# Substitutions in an antibody Fv against Clostridiaceae HPr

An arginine near the start of a helix is the landmark of this site: in the starting model, both antibody chains close around it. It belongs to the target, the phosphocarrier protein HPr from Clostridiaceae. Every structure and binding effect described here is computed, not measured.

Target sequence: MKVLKYTFKTEMALHARPTTMIISEANKFKSDIRIEKDNINVNAKSLISVLSLVVEKGDTIKIVIEGSDEEEAYNSIKNLFESLEN

Starting Fv: VH: EVQLVQSGAEVKKPGESLKISCKGSGYYSILDSFGWVRQMPGKGLEWMGIIQPFYGHARYSPSFQGQVTISADKSITTAYLQWSSLKASDTAMYYCARSALYSDLAYWGQGTLVTVSS VL: DIVMTQTPLSSPVTLGQPASISCRSSQSLFNKIFGNLLSWLQQRPGQPPRLLIYDASKRFSGVPDRFSGSGAGTDFTLKISRVEAEDVGVYYCMQDLRYPLTFGGGTKVEIK

The predicted pose of the binder on its target:
Amino acid sequence: MKVLKYTFKTEMALHARPTTMIISEANKFKSDIRIEKDNINVNAKSLISVLSLVVEKGDTIKIVIEGSDEEEAYNSIKNLFESLEN
Amino acid sequence: EVQLVQSGAEVKKPGESLKISCKGSGYYSILDSFGWVRQMPGKGLEWMGIIQPFYGHARYSPSFQGQVTISADKSITTAYLQWSSLKASDTAMYYCARSALYSDLAYWGQGTLVTVSS
Amino acid sequence: DIVMTQTPLSSPVTLGQPASISCRSSQSLFNKIFGNLLSWLQQRPGQPPRLLIYDASKRFSGVPDRFSGSGAGTDFTLKISRVEAEDVGVYYCMQDLRYPLTFGGGTKVEIK
């Protein structure tokens, strides 16, 4: 099991476009990938689930990755979030 | 075909409340958001804020935070812009715009003219 | 906030001739994944704005190919290769990178 904590650094525009990229990347892996914010836990592979998250600058999320390819998934997801706010 | 129909023009006095609407029709996606843009007479465009109707969360430009309320009714794909107490300086054209995958302001409504005078 | 600066303020153009509009942003609009998040809008007299160009250079659905966008980072250009009478109006650049979304001051294109 790998846990990634990510803190948003900017006021990102385009809710739909970042969401689509997260889902697409998560779906490349066999691992279970869940995103936790406050008391909400959502499946990173589900469009509807990820859209239900409301994030703002300074918010921190926890991404829990568990499965046979969890190391590769962790690195890929980490790089994706760091690139979304470049 | 994406269409946005806004409520009709309004003539109001200072201190009155107002709620204007923007109804989306045609194909609708849960990814779609509605933005509000002000255009004062003879002036450029000012982004006021945006709402995702399915989840109801609004974001505001700092210039409009606390000045207006943005809300939505997902059951009828309608977004709202609301003032509790209008000022003469609120006289403007107000546009709603619907997002597409590539832009938050891809499709635009016809506008609602709001006139506030004594 | 990202400040958007347009030039010129007014662009009178002979029918059938090219027009060129410049937009500069106070911060880079480049994103590693999505490219340059700069849009161009057209507002004809008495009409709402409409989207012409997104991602700096991509034409939105239904936009004629005489409209083209270029640029990267902080410097962007909208070109109309052959201005037609229906192209009269005000053109705005807009950044889609950060909230609040911000617009340029507008460039009026008119036939002389």

HC and LC mark the binder's heavy and light chains, and residues without a prefix belong to the target. Numbering is sequential along each chain and follows no antibody scheme.

That arginine, R17, forms a salt bridge with LC D55 and lies against LC F34 and HC L101. Nearby, CDR-L3 follows the target loop from T10 to H15, CDR-L1 covers M21 and L84, and CDR-H1 and CDR-H2 meet the helix around L51. Each mutant is made from and compared with the parent sequence, meaning the best design so far.

## LC L37D + LC Y99R

LC L37 rests on L14, while LC Y99 lies along M12, A13 and H15 and shares a backbone hydrogen bond with E11. With both substitutions in place, predicted binding falls. No reliable pose emerges, but putting charges into these packing positions is plausibly costly. The parent sequence stays.

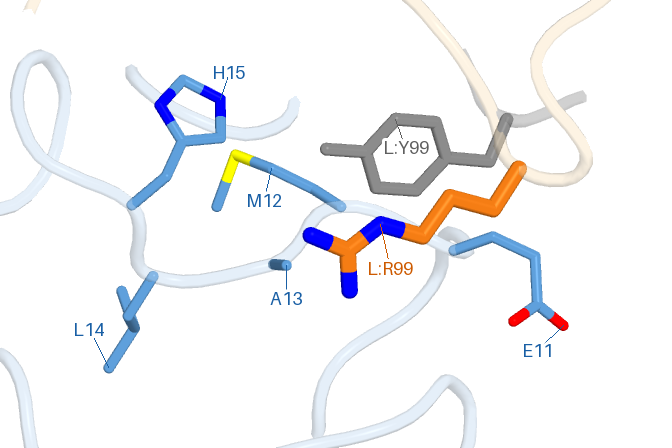
LC Y99R beside target residues E11 to H15, with the old side chain gray, the new one orange and the target blue. Here and below, any dashes link polar atoms that lie close in one sampled model; some don't hold up in repeat predictions, and the text doesn't count them.

## LC N31D

LC N31, in CDR-L1, hydrogen-bonds to the backbone of L84. With aspartate introduced, predicted affinity drops sharply, and the mutant is discarded. Its contacts are uncertain, but asparagine can donate a hydrogen bond to a backbone carbonyl and aspartate cannot, which may explain the loss.

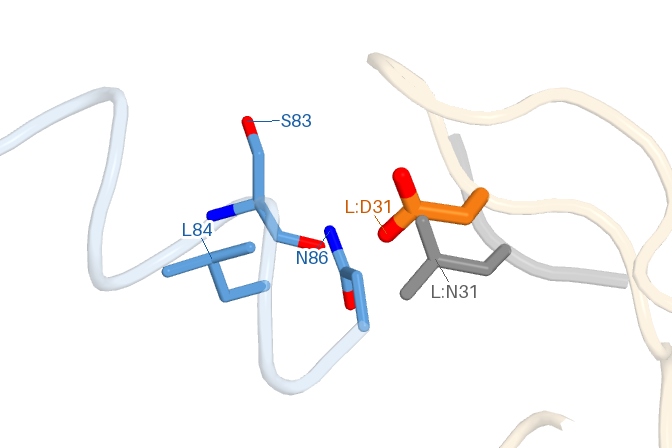
LC N31D with target S83, L84 and N86.

## HC R59N + LC F34E + LC Y99L

HC R59 forms a salt bridge with E11 and hydrogen-bonds to H15 and the V55 backbone. LC F34 covers R17, P18, M21 and L84, and LC Y99 lines the target loop. Introducing these substitutions greatly decreases predicted affinity, so the set is dropped. Without a dependable pose the blame is hard to divide, though a lost salt bridge and a carboxylate against M21 and L84 are both suspects.

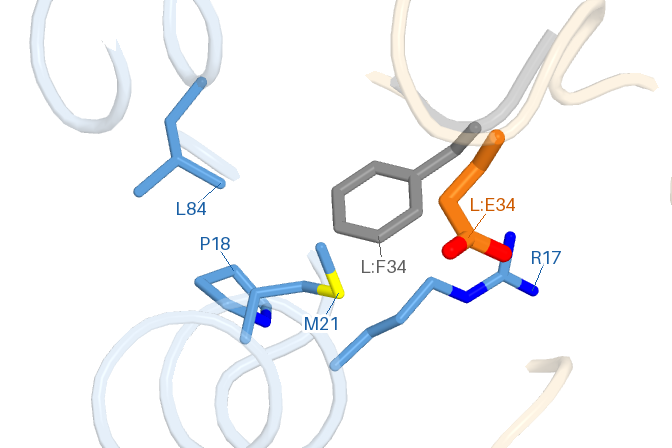
LC F34E laid onto the parent's pose, with target R17, P18, M21 and L84.

## HC R59F

Here the CDR-H2 arginine that reaches E11, H15 and V55 changes alone. With phenylalanine in place, modelled binding weakens, so arginine stays. The new geometry is unresolved, but a phenyl ring offers neither the charge nor the hydrogen-bond donors, which is the likely cost.

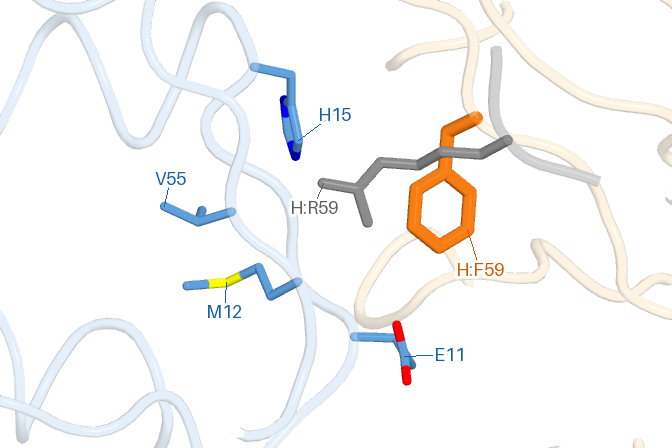
HC R59F with target E11, M12, H15 and V55.

## LC L97H + LC R98Y + LC Y99L

In CDR-L3, LC L97 and LC Y99 bond backbone to backbone with A13 and E11, respectively. LC R98 touches T10 and hydrogen-bonds to the E85 backbone. With all three replaced, computed affinity falls steeply, and the parent sequence stands. The pose is unreliable; rewriting consecutive residues may distort the loop that presents those backbone groups.

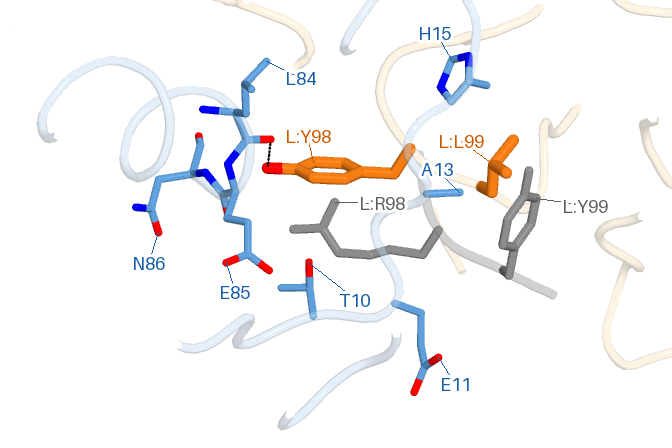
LC R98Y + LC Y99L with target residues including T10, E11, H15 and E85.

## HC R59N + LC F34Y + LC D96E

HC R59 pairs with E11, LC F34 covers the patch around P18, and LC D96 touches L14. Introducing this trio lowers predicted affinity, and it is not kept. No trustworthy contacts are available, but the decline fits the earlier cost of removing HC R59. The two conservative substitutions cannot be judged separately.

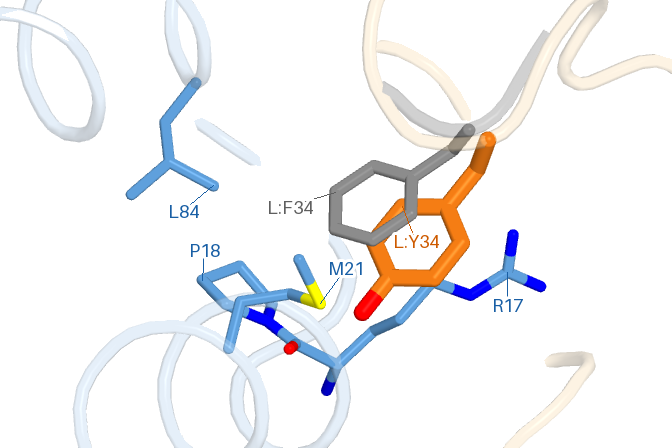
LC F34Y overlaid on the parent's pose, with target R17, P18, M21 and L84.

## HC Y55F + HC Y102F + HC D104Y

HC Y55 hydrogen-bonds to the I48 backbone and leans on L51 and S52. In CDR-H3, HC Y102 bonds to R17 through its backbone, and HC D104 touches L14. With these substitutions in place, predicted binding stays about level, and the parent sequence is retained.

HC F55 loses the hydrogen bond but sits against I48, L51 and S52. HC F102 keeps its backbone bond, HC Y104 reaches M12 and H15, and HC L101 loses its backbone bond to R17. Gains and losses may simply cancel.

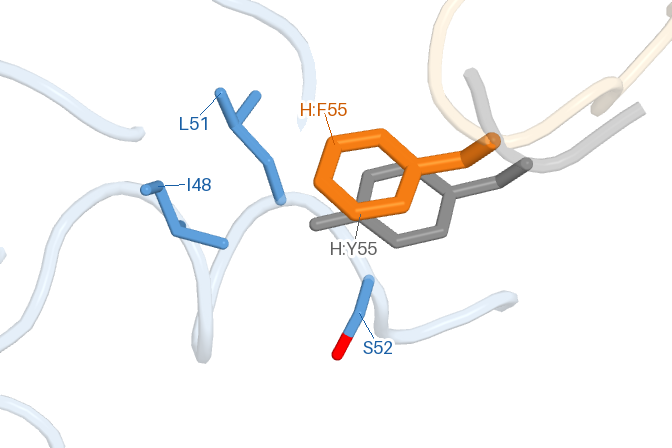
HC Y55F with target I48, L51 and S52.

## HC Y55F + LC R98A + LC Y99W

HC Y55 meets the helix around L51, LC R98 contacts T10 and E85, and LC Y99 follows the target loop. With this set introduced, expected affinity declines, so it is left behind. The pose is uncertain. Since HC Y55F was tolerated in other company, suspicion leans toward the CDR-L3 pair.

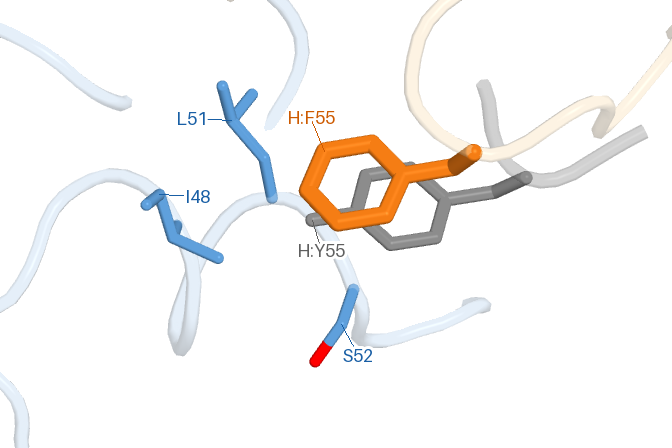
HC Y55F in this mutant, beside target I48, L51 and S52.

## HC L31V + LC L37K + LC Y99L

HC L31, in CDR-H1, nestles among A16, L47 and L51. LC L37 touches L14, and LC Y99 the neighbouring loop residues. Introducing these substitutions cuts predicted affinity severely, and the mutant is rejected. No clear pose results, but valine may be too short for its hollow, and lysine may be poorly suited to nonpolar L14.

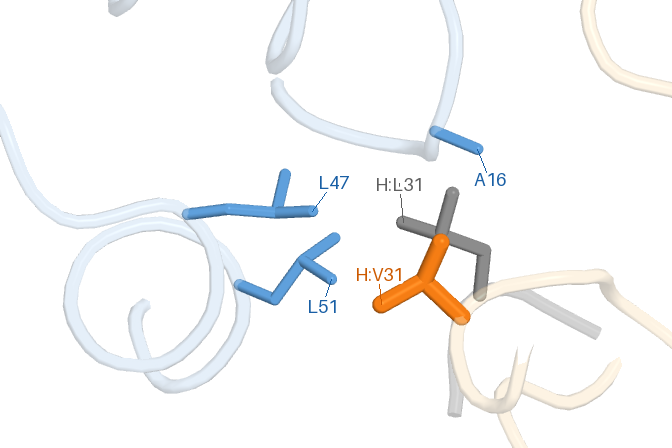
HC L31V with target A16, L47 and L51.

## HC L101D + LC D96L

HC L101 lies against A16 and R17, bonding to the latter through its backbone, while LC D96 touches L14. With the pair in place, computed binding falls, and neither is kept. An acid near R17 sounds attractive, but no reliable model supports a new salt bridge, and the lost nonpolar contact may matter more.

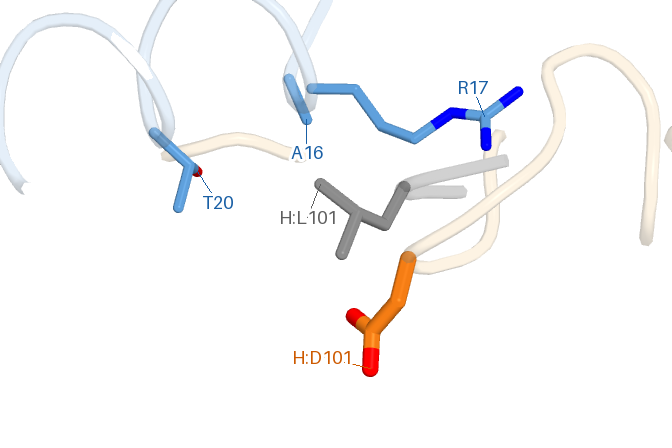
HC L101D with target A16, R17 and T20.

## HC R59S + LC Y99F

Both original residues contact E11 and H15. With serine and phenylalanine introduced, predicted affinity falls a long way, leaving the parent sequence unchanged. The contacts cannot be read with confidence. Losing the arginine is again a likely cause, though the missing tyrosine hydroxyl could contribute.

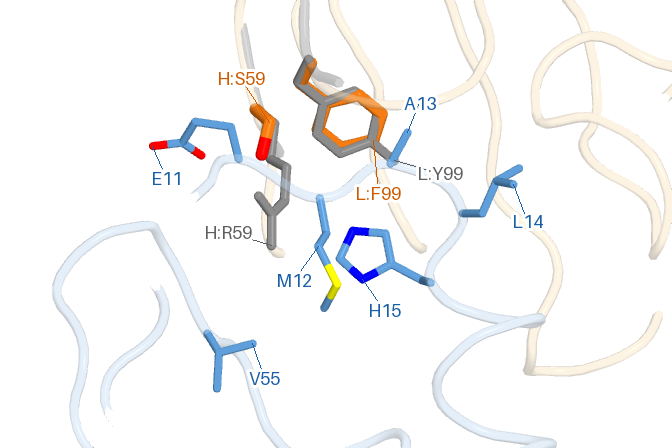
HC R59S + LC Y99F laid onto the parent's pose, with target E11 to H15 and V55.

## HC L101S + LC F34Q

HC L101 and LC F34 both flank R17, and the phenylalanine also covers P18, M21 and L84. Introducing these polar residues greatly reduces modelled affinity, so both are dropped. There is no settled pose, but stripping nonpolar surface from around R17 is a reasonable explanation.

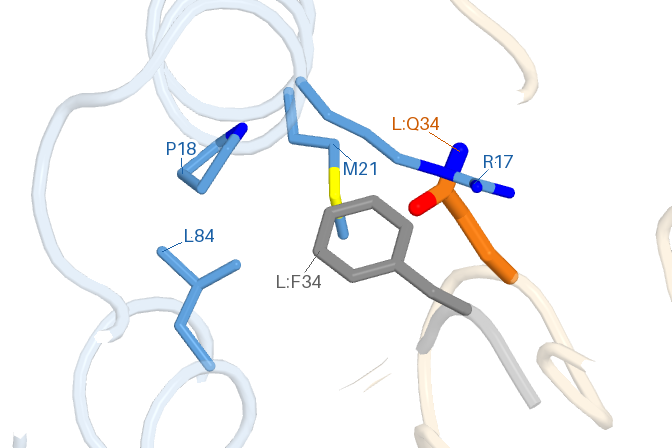
LC F34Q with target R17, P18, M21 and L84.

## LC F30M + LC F34L

LC F30 only grazes N86, whereas LC F34 sits squarely on the patch around P18 and M21. With these substitutions in place, predicted binding weakens, and both phenylalanines stay. The pose is doubtful. Hydrophobicity alone may not replace a broad aromatic face, or LC F30 may help shape CDR-L1.

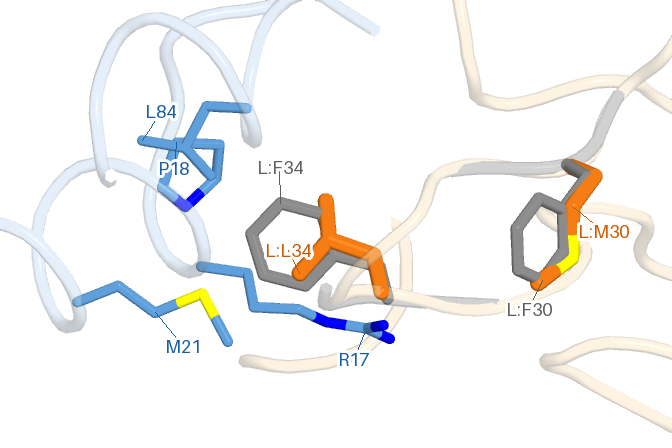
LC F30M + LC F34L with target R17, P18, M21 and L84.

## HC D104S

HC D104 places an acidic side chain against L14. With serine introduced, predicted affinity rises, and this mutant becomes the parent sequence.

HC S104 hardly reaches L14, and HC I30 loses contact with I48, so the contacts do not explain the gain. Perhaps a small neutral residue avoids the cost of partly burying a charge. Tyrosine also removed that charge without a net gain, but it is much bulkier and came with other substitutions.

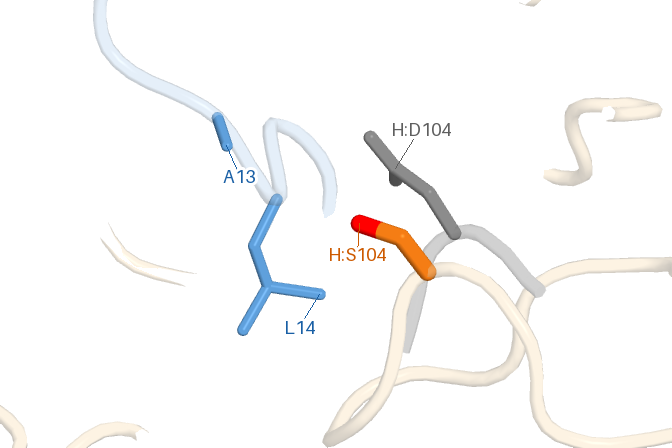
HC D104S with target A13 and L14.

## LC K32L + LC D96Y

In the new parent sequence, LC K32 touches S83 and shares a backbone hydrogen bond with N86, while LC D96 rests on L14. Introducing the pair decreases computed affinity, and it is set aside.

LC L32 keeps the backbone bond but leans on N86 instead of S83, and LC Y96 only brushes A13, L14 and R17. HC F54 gains contact with I48, and LC R98 with E11, but HC L101 stops packing against R17. The tyrosine may be unsettling the centre of the site.

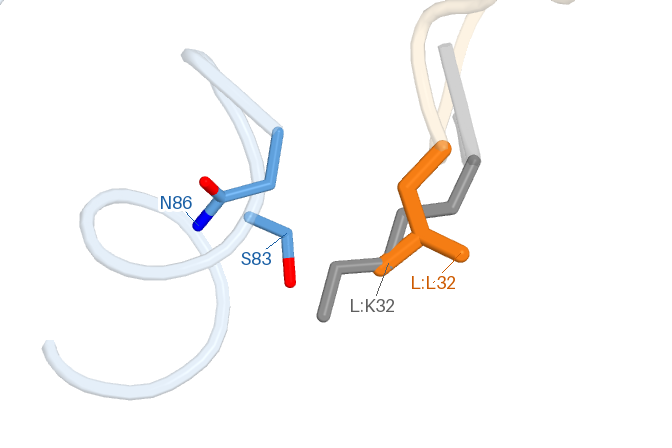
LC K32L with target S83 and N86.

## HC Y102V + LC I33E + LC L97M

HC Y102 now just skims L14 and R17, LC I33 fits against M21, S83 and L84, and LC L97 pairs with the A13 backbone. With these substitutions in place, predicted binding drops heavily, and none is kept. No dependable pose emerges, but glutamate on a largely nonpolar patch is the leading suspect.

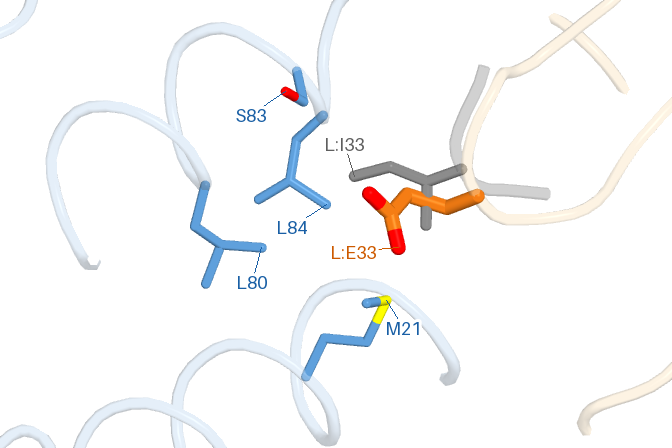
LC I33E placed on the parent's pose, with target M21, L80, S83 and L84.

## HC L31M + HC Y55N + LC Y99L

HC L31 currently touches T19, L47 and L51. HC Y55 bonds to the I48 backbone and meets L51 and S52, and LC Y99 lies along M12, A13 and H15. With the trio introduced, predicted affinity increases, and all three join HC D104S in the parent sequence.

HC M31 adds A16 to the leucine's contacts, while HC N55 hydrogen-bonds to the L51 backbone and touches V54. LC L99 gives up M12 and H15 but keeps A13 and the backbone bond to E11. Nearby, HC F54 now meets L51, and HC H57 touches and hydrogen-bonds to E56.

Flexible methionine and compact asparagine may let the heavy chain settle more snugly, though no substitution can be credited alone. LC Y99L also appeared in three large predicted losses, which suggests that its companions drove those results.

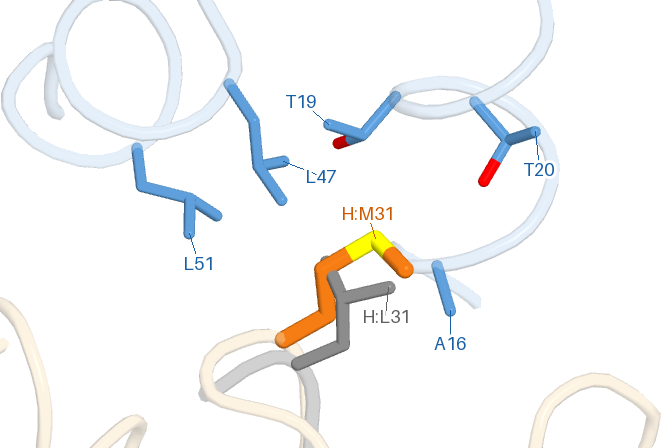
HC L31M with target A16, T19, T20, L47 and L51.

## HC F34Y + HC L101W

HC F34, in CDR-H1 and distinct from LC F34, has no consistent target contact. HC L101 lies against A16 and R17. Introducing both substitutions increases predicted affinity, and both are carried forward.

HC W101 keeps those contacts, extends to T20 and makes a backbone hydrogen bond to R17. HC S104 gains a bond to the A13 backbone, while HC R59 loses a salt bridge it had with E56 in the parent sequence. The larger ring probably covers the helix better, consistent with the declines in mutants carrying aspartate or serine here. HC Y34 still makes no steady contact, but it could help indirectly.

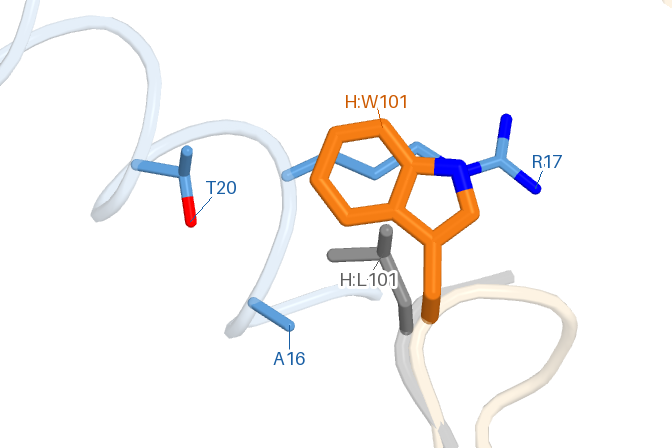
HC L101W with target A16, R17 and T20.

## The resulting design

The best design overall carries HC L31M + HC F34Y + HC Y55N + HC L101W + HC D104S + LC Y99L. It is predicted to bind far better than the starting Fv, and its interface is modelled with confidence.

Final Fv: VH: EVQLVQSGAEVKKPGESLKISCKGSGYYSIMDSYGWVRQMPGKGLEWMGIIQPFNGHARYSPSFQGQVTISADKSITTAYLQWSSLKASDTAMYYCARSAWYSSLAYWGQGTLVTVSS VL: DIVMTQTPLSSPVTLGQPASISCRSSQSLFNKIFGNLLSWLQQRPGQPPRLLIYDASKRFSGVPDRFSGSGAGTDFTLKISRVEAEDVGVYYCMQDLRLPLTFGGGTKVEIK

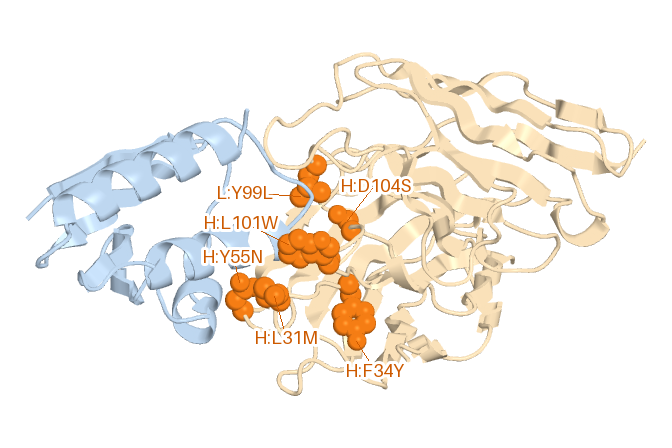
The whole final complex, with the target pale blue, the binder pale orange and the side chains that differ from the start as orange spheres.

## What this target wants from a binder

The predictions favor aromatic cover around R17, from HC W101 and LC F34, with LC D55 supplying the countercharge. The adjoining M21 and L84 patch suits nonpolar LC I33, and the L84 backbone suits the neutral amide of LC N31.

Along the target loop, they favor arginine at HC 59 to pair with E11 and a small neutral residue at HC 104. CDR-L3 should keep its backbone bonds to E11 and A13, along with LC R98 reaching E85. Leucine can serve at LC 99 in suitable company. Around L47 and L51, the favored combination is hydrophobic HC I30, HC M31 and HC F54, with HC N55 and HC H57 adding hydrogen bonds at the edge.

The clearest things to avoid, each isolated by a single substitution, are aspartate at LC 31 and trading away HC R59. Combined mutants also argue, less directly, against charges at LC 33, LC 34 and LC 37, and against small polar residues at HC 101.